A histidine sits in a loop of the target, a blue (type 1) copper domain-containing protein from Natrialbaceae, offering a ring that can both hydrogen-bond and lie against other side chains. Our binder is a helical miniprotein of 92 residues.

Target: MAREYSVSRRTALKLTGAAASTALVAGCGGSGNGNGGNGGNGGNGEGPFEIDPDTDIELRSLASSWEGIAPDPISGVENPDLSLQEGESYTMIWAENDQGTHNLAIYDDSQSEVEGPTDQTDEEEPGLELDFEPSDETVEYVCVPHYNAGMAGNIELQ

Starting binder: DIERYLLIYRKLRDIVEKYKGGKFPEALKAFDELQKMLKDYPEAKSRDVKILLSRAYTLAYYAQQGEIDGFKKELEKLDKLINKFIEEAEAQ

Nothing here is measured: the structures are predicted, and each outcome reflects how a model rates the interface.

The histidine is the target's His146. From binder helix 3, Ser54 and Thr58 hydrogen-bond to it and Tyr57 rests against it, while Tyr61 covers the target's Val144 and Pro145. The binder's Arg55 and Lys77 form salt bridges with the target's Asp122, and its Arg55, Thr58 and Glu74 hydrogen-bond to the target's Thr101. Each variant is built on the incumbent, the best design so far, and compared with it. Swaps are always in the binder.

We begin by swapping lysine 36 to arginine in helix 2, and the variant ranks about level. The positive charge is kept, and neither side chain holds a steady contact with the target.

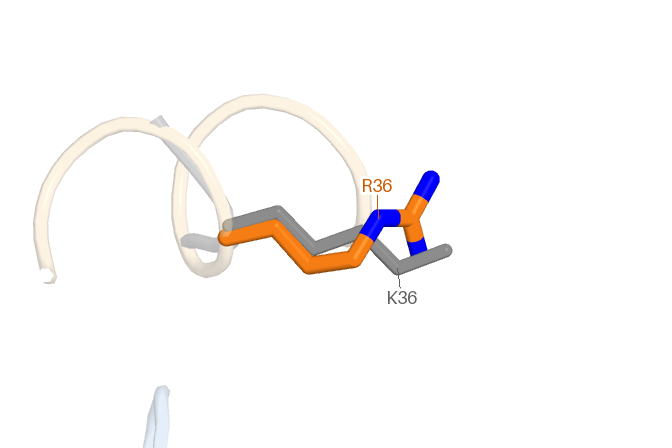
Lysine 36 to arginine, with no target residue near enough to draw; close-ups show old side chains gray, new ones orange and target residues blue. Here and below, any dashes link polar atoms that lie close in one sampled model; the description keeps to bonds found in a majority of the models.

Lysine 36 to glutamate, together with glutamate 74 to glutamine in helix 4, scores far below the incumbent. The model cannot place this binder reliably. Lys36 had no steady partner, whereas Glu74 hydrogen-bonded to the target's Thr101. Losing that charged acceptor is a plausible cause, though the charge reversal at 36 may contribute.

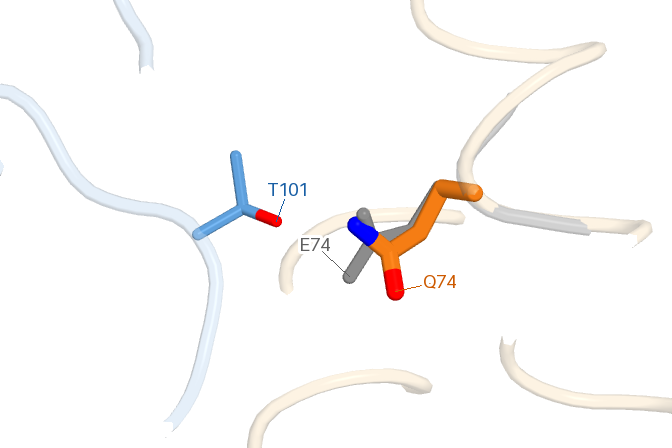
Glutamate 74 to glutamine, overlaid on the earlier pose beside the target's Thr101.

Swapping lysine 77 to tyrosine in helix 4 ranks worse. The salt bridge to the target's Asp122 disappears, the tyrosine finds no lasting partner, and the binder docks differently. This single swap suggests that the aspartate favors a positive neighbor.

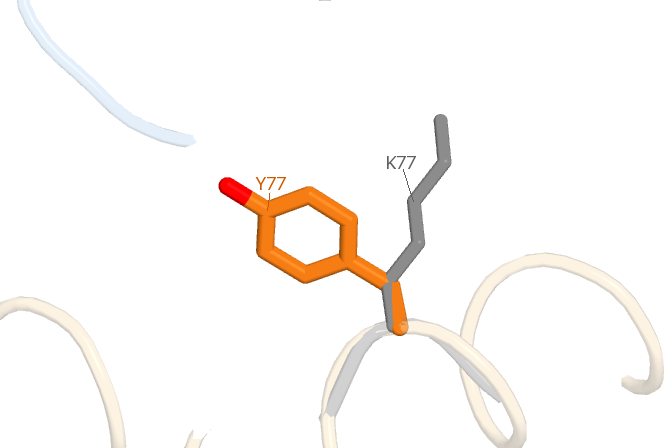
Lysine 77 to tyrosine, with no target residue within drawing range.

With glutamine 35 to glutamate in helix 2, the ranking hardly moves. The glutamine lay against the target's Leu24 and Val25. The glutamate, less suited to greasy neighbors, gives up that contact, which therefore seems dispensable.

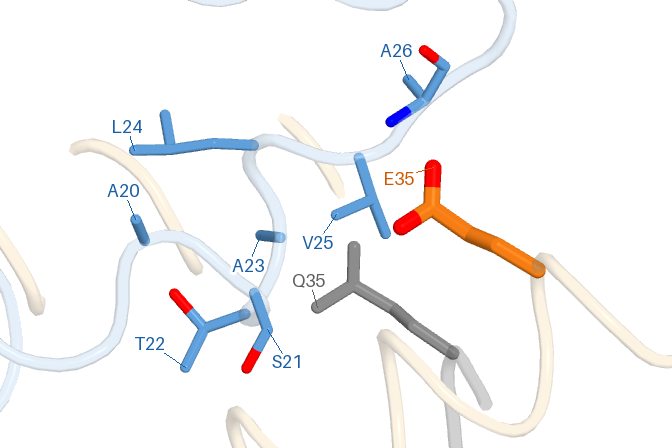
Glutamine 35 to glutamate, with the target stretch from Ala20 to Ala26.

Glycine 21 to leucine in helix 1 scores about the same as the incumbent. Neither residue engages the target. As the pose shifts, the binder's Phe24 and Pro25 leave the target's Val7 and Leu15, at no evident cost.

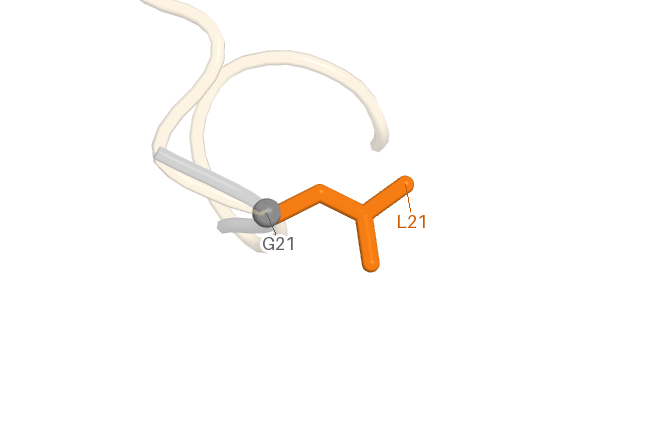
Glycine 21 to leucine, with no target residue close enough to show.

Lysine 39 to tyrosine in helix 2 ranks neither better nor worse. The ring, like the lysine, finds no steady partner, and the binder's Phe24 again leaves the target's Val7. Contacts with this early stretch of the target appear to count for little.

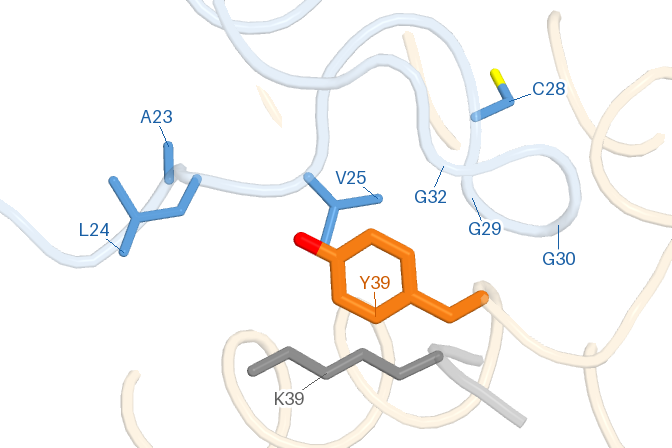
Lysine 39 to tyrosine, near the target's Ala23, Leu24, Val25 and Cys28.

Pairing lysine 50 to arginine in helix 3 with glutamate 74 to glutamine ranks far worse. No dependable pose emerges. Lys50 only grazed the target's Ala63, and arginine keeps its charge. Both variants carrying Gln74 fare badly, which points to Glu74 and its bond to the target's Thr101, although that swap is never tested alone.

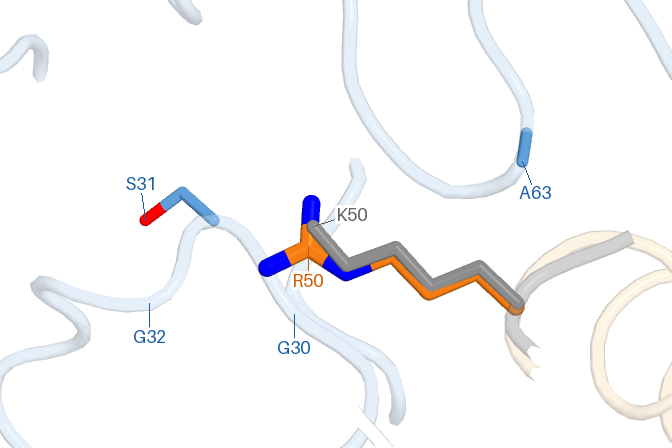
Lysine 50 to arginine, overlaid on the earlier pose near the target's Gly30, Ser31, Gly32 and Ala63.

After lysine 20 to arginine in helix 1, the ranking is essentially unchanged. The lysine merely brushed the target's Tyr5, and the arginine holds no steady contact. The starting design remains the incumbent.

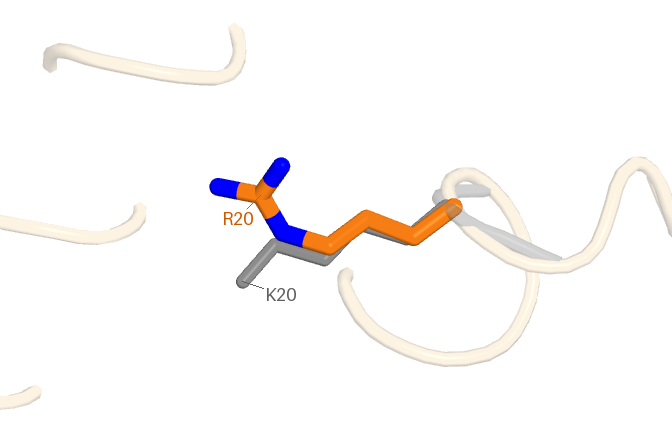
Lysine 20 to arginine, with no target residue near enough to appear.

Glutamine 64 to lysine in helix 3, combined with glycine 70 to alanine in helix 4, scores above the incumbent. Gln64 rested on the target's Thr16, while Lys64 only skims Thr16 and Ala19. Position 70 has no steady contact either way. Alanine may stabilize the helix, but the contacts do not explain the gain. Both swaps are carried forward.

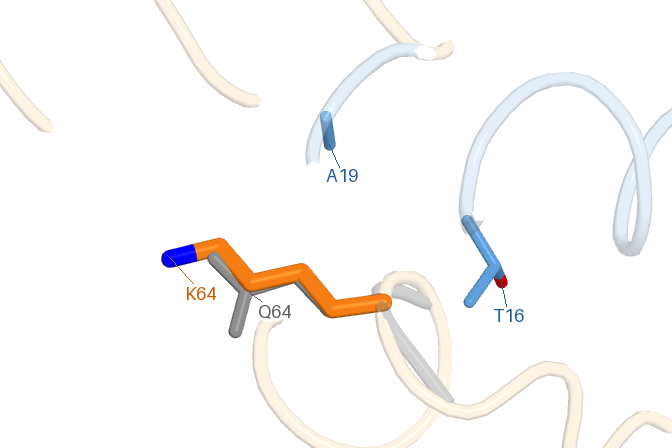
Glutamine 64 to lysine, beside the target's Thr16 and Ala19.

Next come leucine 28 to phenylalanine in helix 2 and arginine 55 to tyrosine in helix 3, and the variant ranks worse. Position 28 loses only a faint touch on the target's Leu15 and Ala19. Tyr55 leans on the target's Gly100, giving up arginine's hydrogen bond to Thr101 and salt bridge to Asp122, probably the costlier loss.

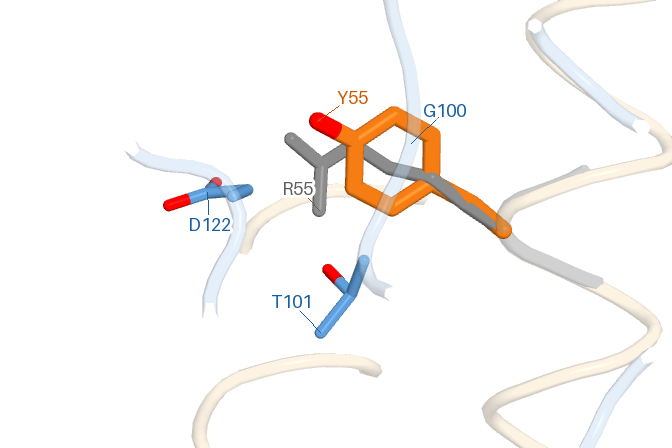
Arginine 55 to tyrosine, among the target's Gly100, Thr101 and Asp122.

Serine 54 to asparagine, threonine 58 to glutamine and lysine 77 to tyrosine together score far below the incumbent. The binder's placement becomes uncertain. Ser54 and Thr58 hydrogen-bonded to the target's His146 and to its backbone at Ala63 and Thr101, respectively. Longer amides may not fit so close to the backbone, but Tyr77 was already unfavorable alone, so the blame cannot be divided.

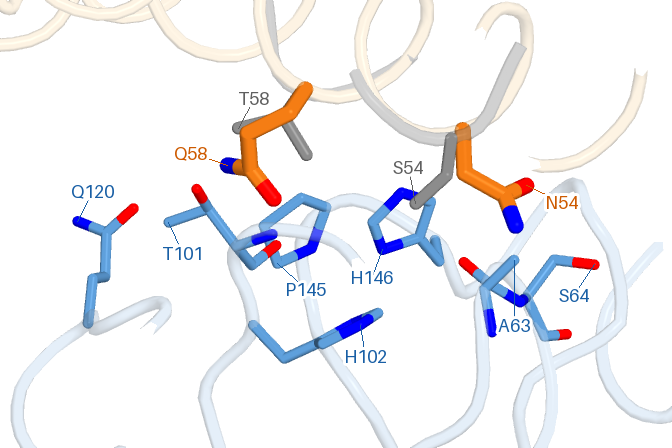
Serine 54 to asparagine and threonine 58 to glutamine, overlaid on the earlier pose near the target's Ala63, Thr101 and His146.

Lysine 64 to glutamate, with phenylalanine 85 to tyrosine in helix 4, ranks worse. Position 64 loses its light touch on the target's Thr16 and Ala19, and the binder's Phe24 slips off the target's Leu15. Position 85 has no steady contact before or after. Such peripheral changes leave the drop unexplained.

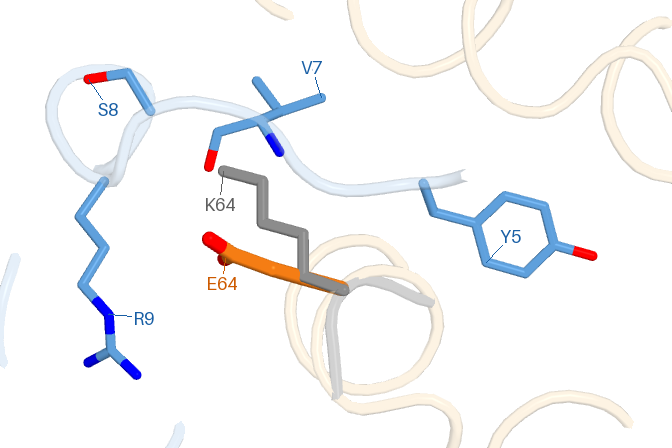
Lysine 64 to glutamate, near the target's Tyr5, Val7, Ser8 and Arg9.

Lysine 11 to glutamate in helix 1, tyrosine 62 to alanine in helix 3 and glutamate 88 to arginine in helix 4 give a variant that ranks better. Tyr62 lay against the target's Gln120 and hydrogen-bonded to it; alanine does neither. Positions 11 and 88 remain without steady partners. The contacts reveal no cause, only that the Gln120 interaction can be spared. All three swaps pass into the new incumbent.

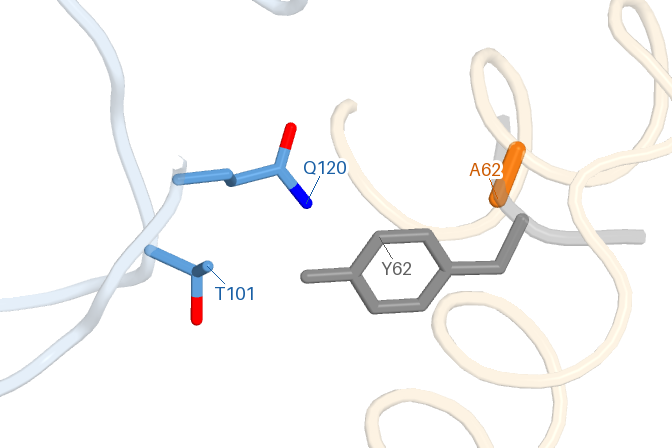
Tyrosine 62 to alanine, with the target's Thr101 and Gln120.

Isoleucine 51 to glutamate in helix 3 scores above the incumbent. Isoleucine could only rest against the target's Gln99. Glutamate keeps that contact and adds hydrogen bonds to Gln99 and the backbone of Gly100. In the shifted pose, the binder's Arg47 bonds to the target's Asp98 and Gln99, and Arg55 settles against Asp122. This polar loop seems to reward a hydrogen-bond acceptor, and Glu51 is kept.

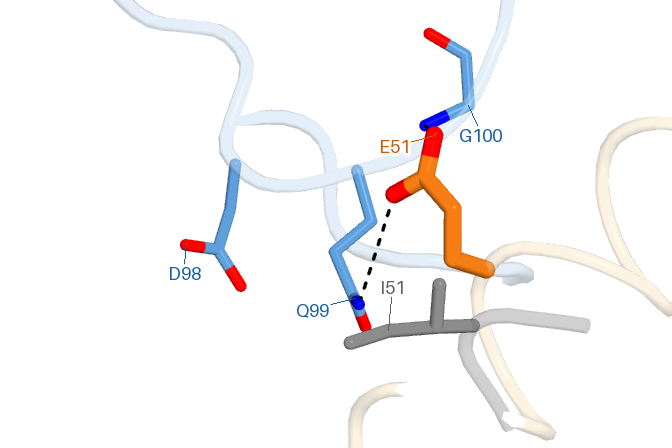
Isoleucine 51 to glutamate, against the target's Asp98, Gln99 and Gly100.

With arginine 47 to lysine and glutamate 51 to leucine, both in helix 3, the design ranks worse. Both new residues still touch the target's Gln99, but the hydrogen bonds to that loop and the salt bridge to Asp98 are gone. The binder's Arg55 and Lys77 also sit less snugly on the target's Asp122. Touching the loop apparently cannot replace bonding to it.

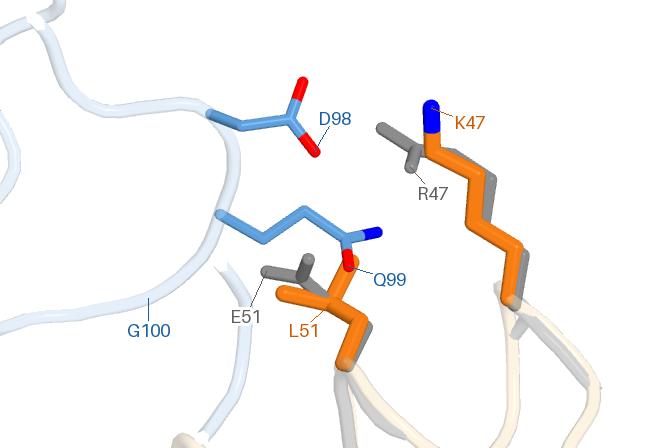
Arginine 47 to lysine and glutamate 51 to leucine, facing the target's Asp98, Gln99 and Gly100.

Serine 54 to alanine, arginine 55 to glutamine and glutamate 74 to aspartate land the variant far below the incumbent. Ala54 still touches the target's Ala63 and bonds to His146 through its backbone, but the hydroxyl's bonds are lost. Gln55 gives up the target's Asp122 and just grazes Thr101, which the shorter Asp74 no longer holds. The binder's Glu51 and Thr58 lose hydrogen bonds too, suggesting an interdependent network.

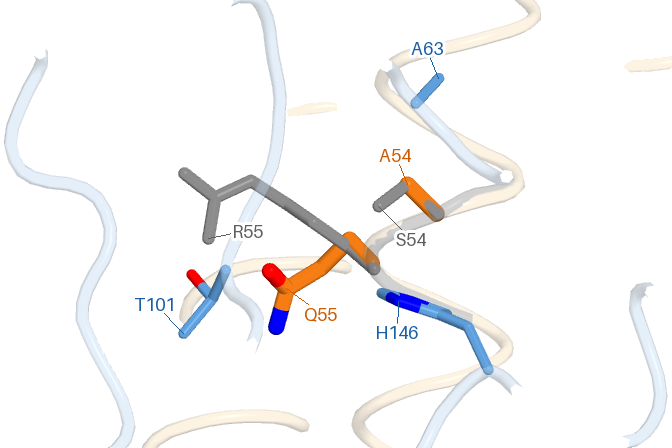
Serine 54 to alanine and arginine 55 to glutamine, with the target's Ala63, Thr101 and His146.

Arginine 55 to asparagine plus tyrosine 61 to methionine, both in helix 3, ranks far worse. The model finds no convincing placement. Asparagine lacks the reach and charge that served the target's Asp122, and methionine lacks the flat ring that covered Val144 and Pro145. Either loss could be responsible.

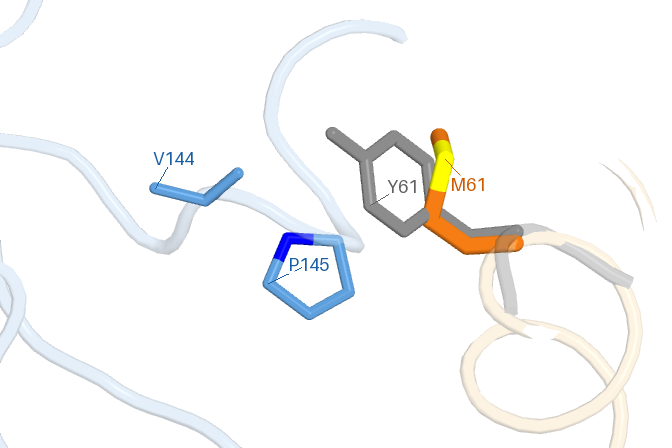
Tyrosine 61 to methionine, overlaid on the earlier pose beside the target's Val144 and Pro145.

Glutamine 35 to aspartate, arginine 47 to valine and arginine 55 to valine score far below the incumbent. Position 35 has no steady partner before or after. Neither valine engages the target, and the binder adopts another pose. Losing the salt bridges to the target's Asp98 and Asp122 is the likely reason.

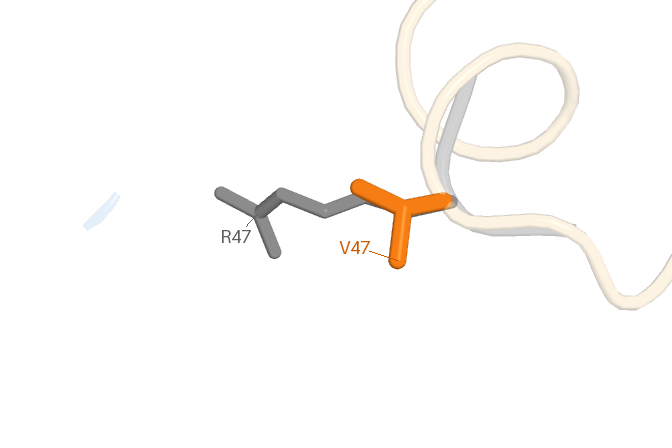
Arginine 47 to valine, with no target residue close enough to draw.

The best design overall is the variant that introduced Glu51, which also carries Glu11, Ala62, Lys64, Ala70 and Arg88. It ranks far better than the start and has a confidently predicted interface.

Final binder: DIERYLLIYRELRDIVEKYKGGKFPEALKAFDELQKMLKDYPEAKSRDVKELLSRAYTLAYAAKQGEIDAFKKELEKLDKLINKFIERAEAQ

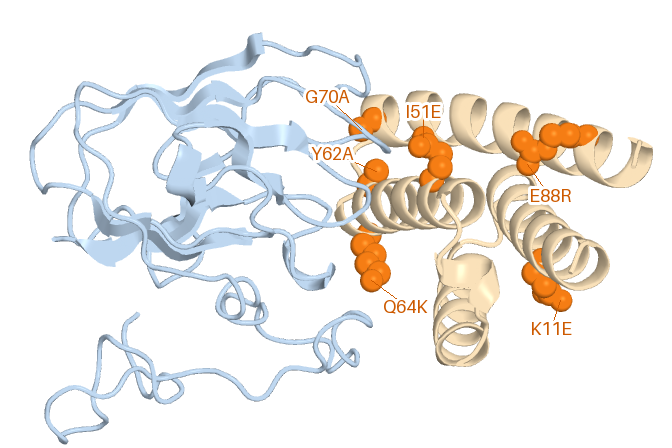
The whole final complex, with the target pale blue, the binder pale orange and side chains that differ from the start as orange spheres.

The predictions favor a binder that meets the target's loops with helix 3, supported by helix 4. The target's Asp98 and Asp122 call for long, positive side chains, supplied by Arg47, Arg55 and Lys77. Its Gln99 and Gly100 suit an acceptor such as Glu51, and its Thr101 appears to prefer glutamate at binder position 74. Around the target's His146, the favored design keeps the small hydroxyl residues Ser54 and Thr58, with Tyr57 against His146 and Ala149, and Tyr61 over Val144 and Pro145.

The evidence is most direct at binder positions 51 and 77, each swapped alone. Positions 47, 54, 55, 58, 61 and 74 change only in combinations, and 57 is untested. Contacts with the target's early stretch and Gln120 look optional. For predicted binding, avoid removing the positive charges that face the aspartates, shortening or neutralizing Glu74, or trading the central hydrogen bonds for hydrophobic contact.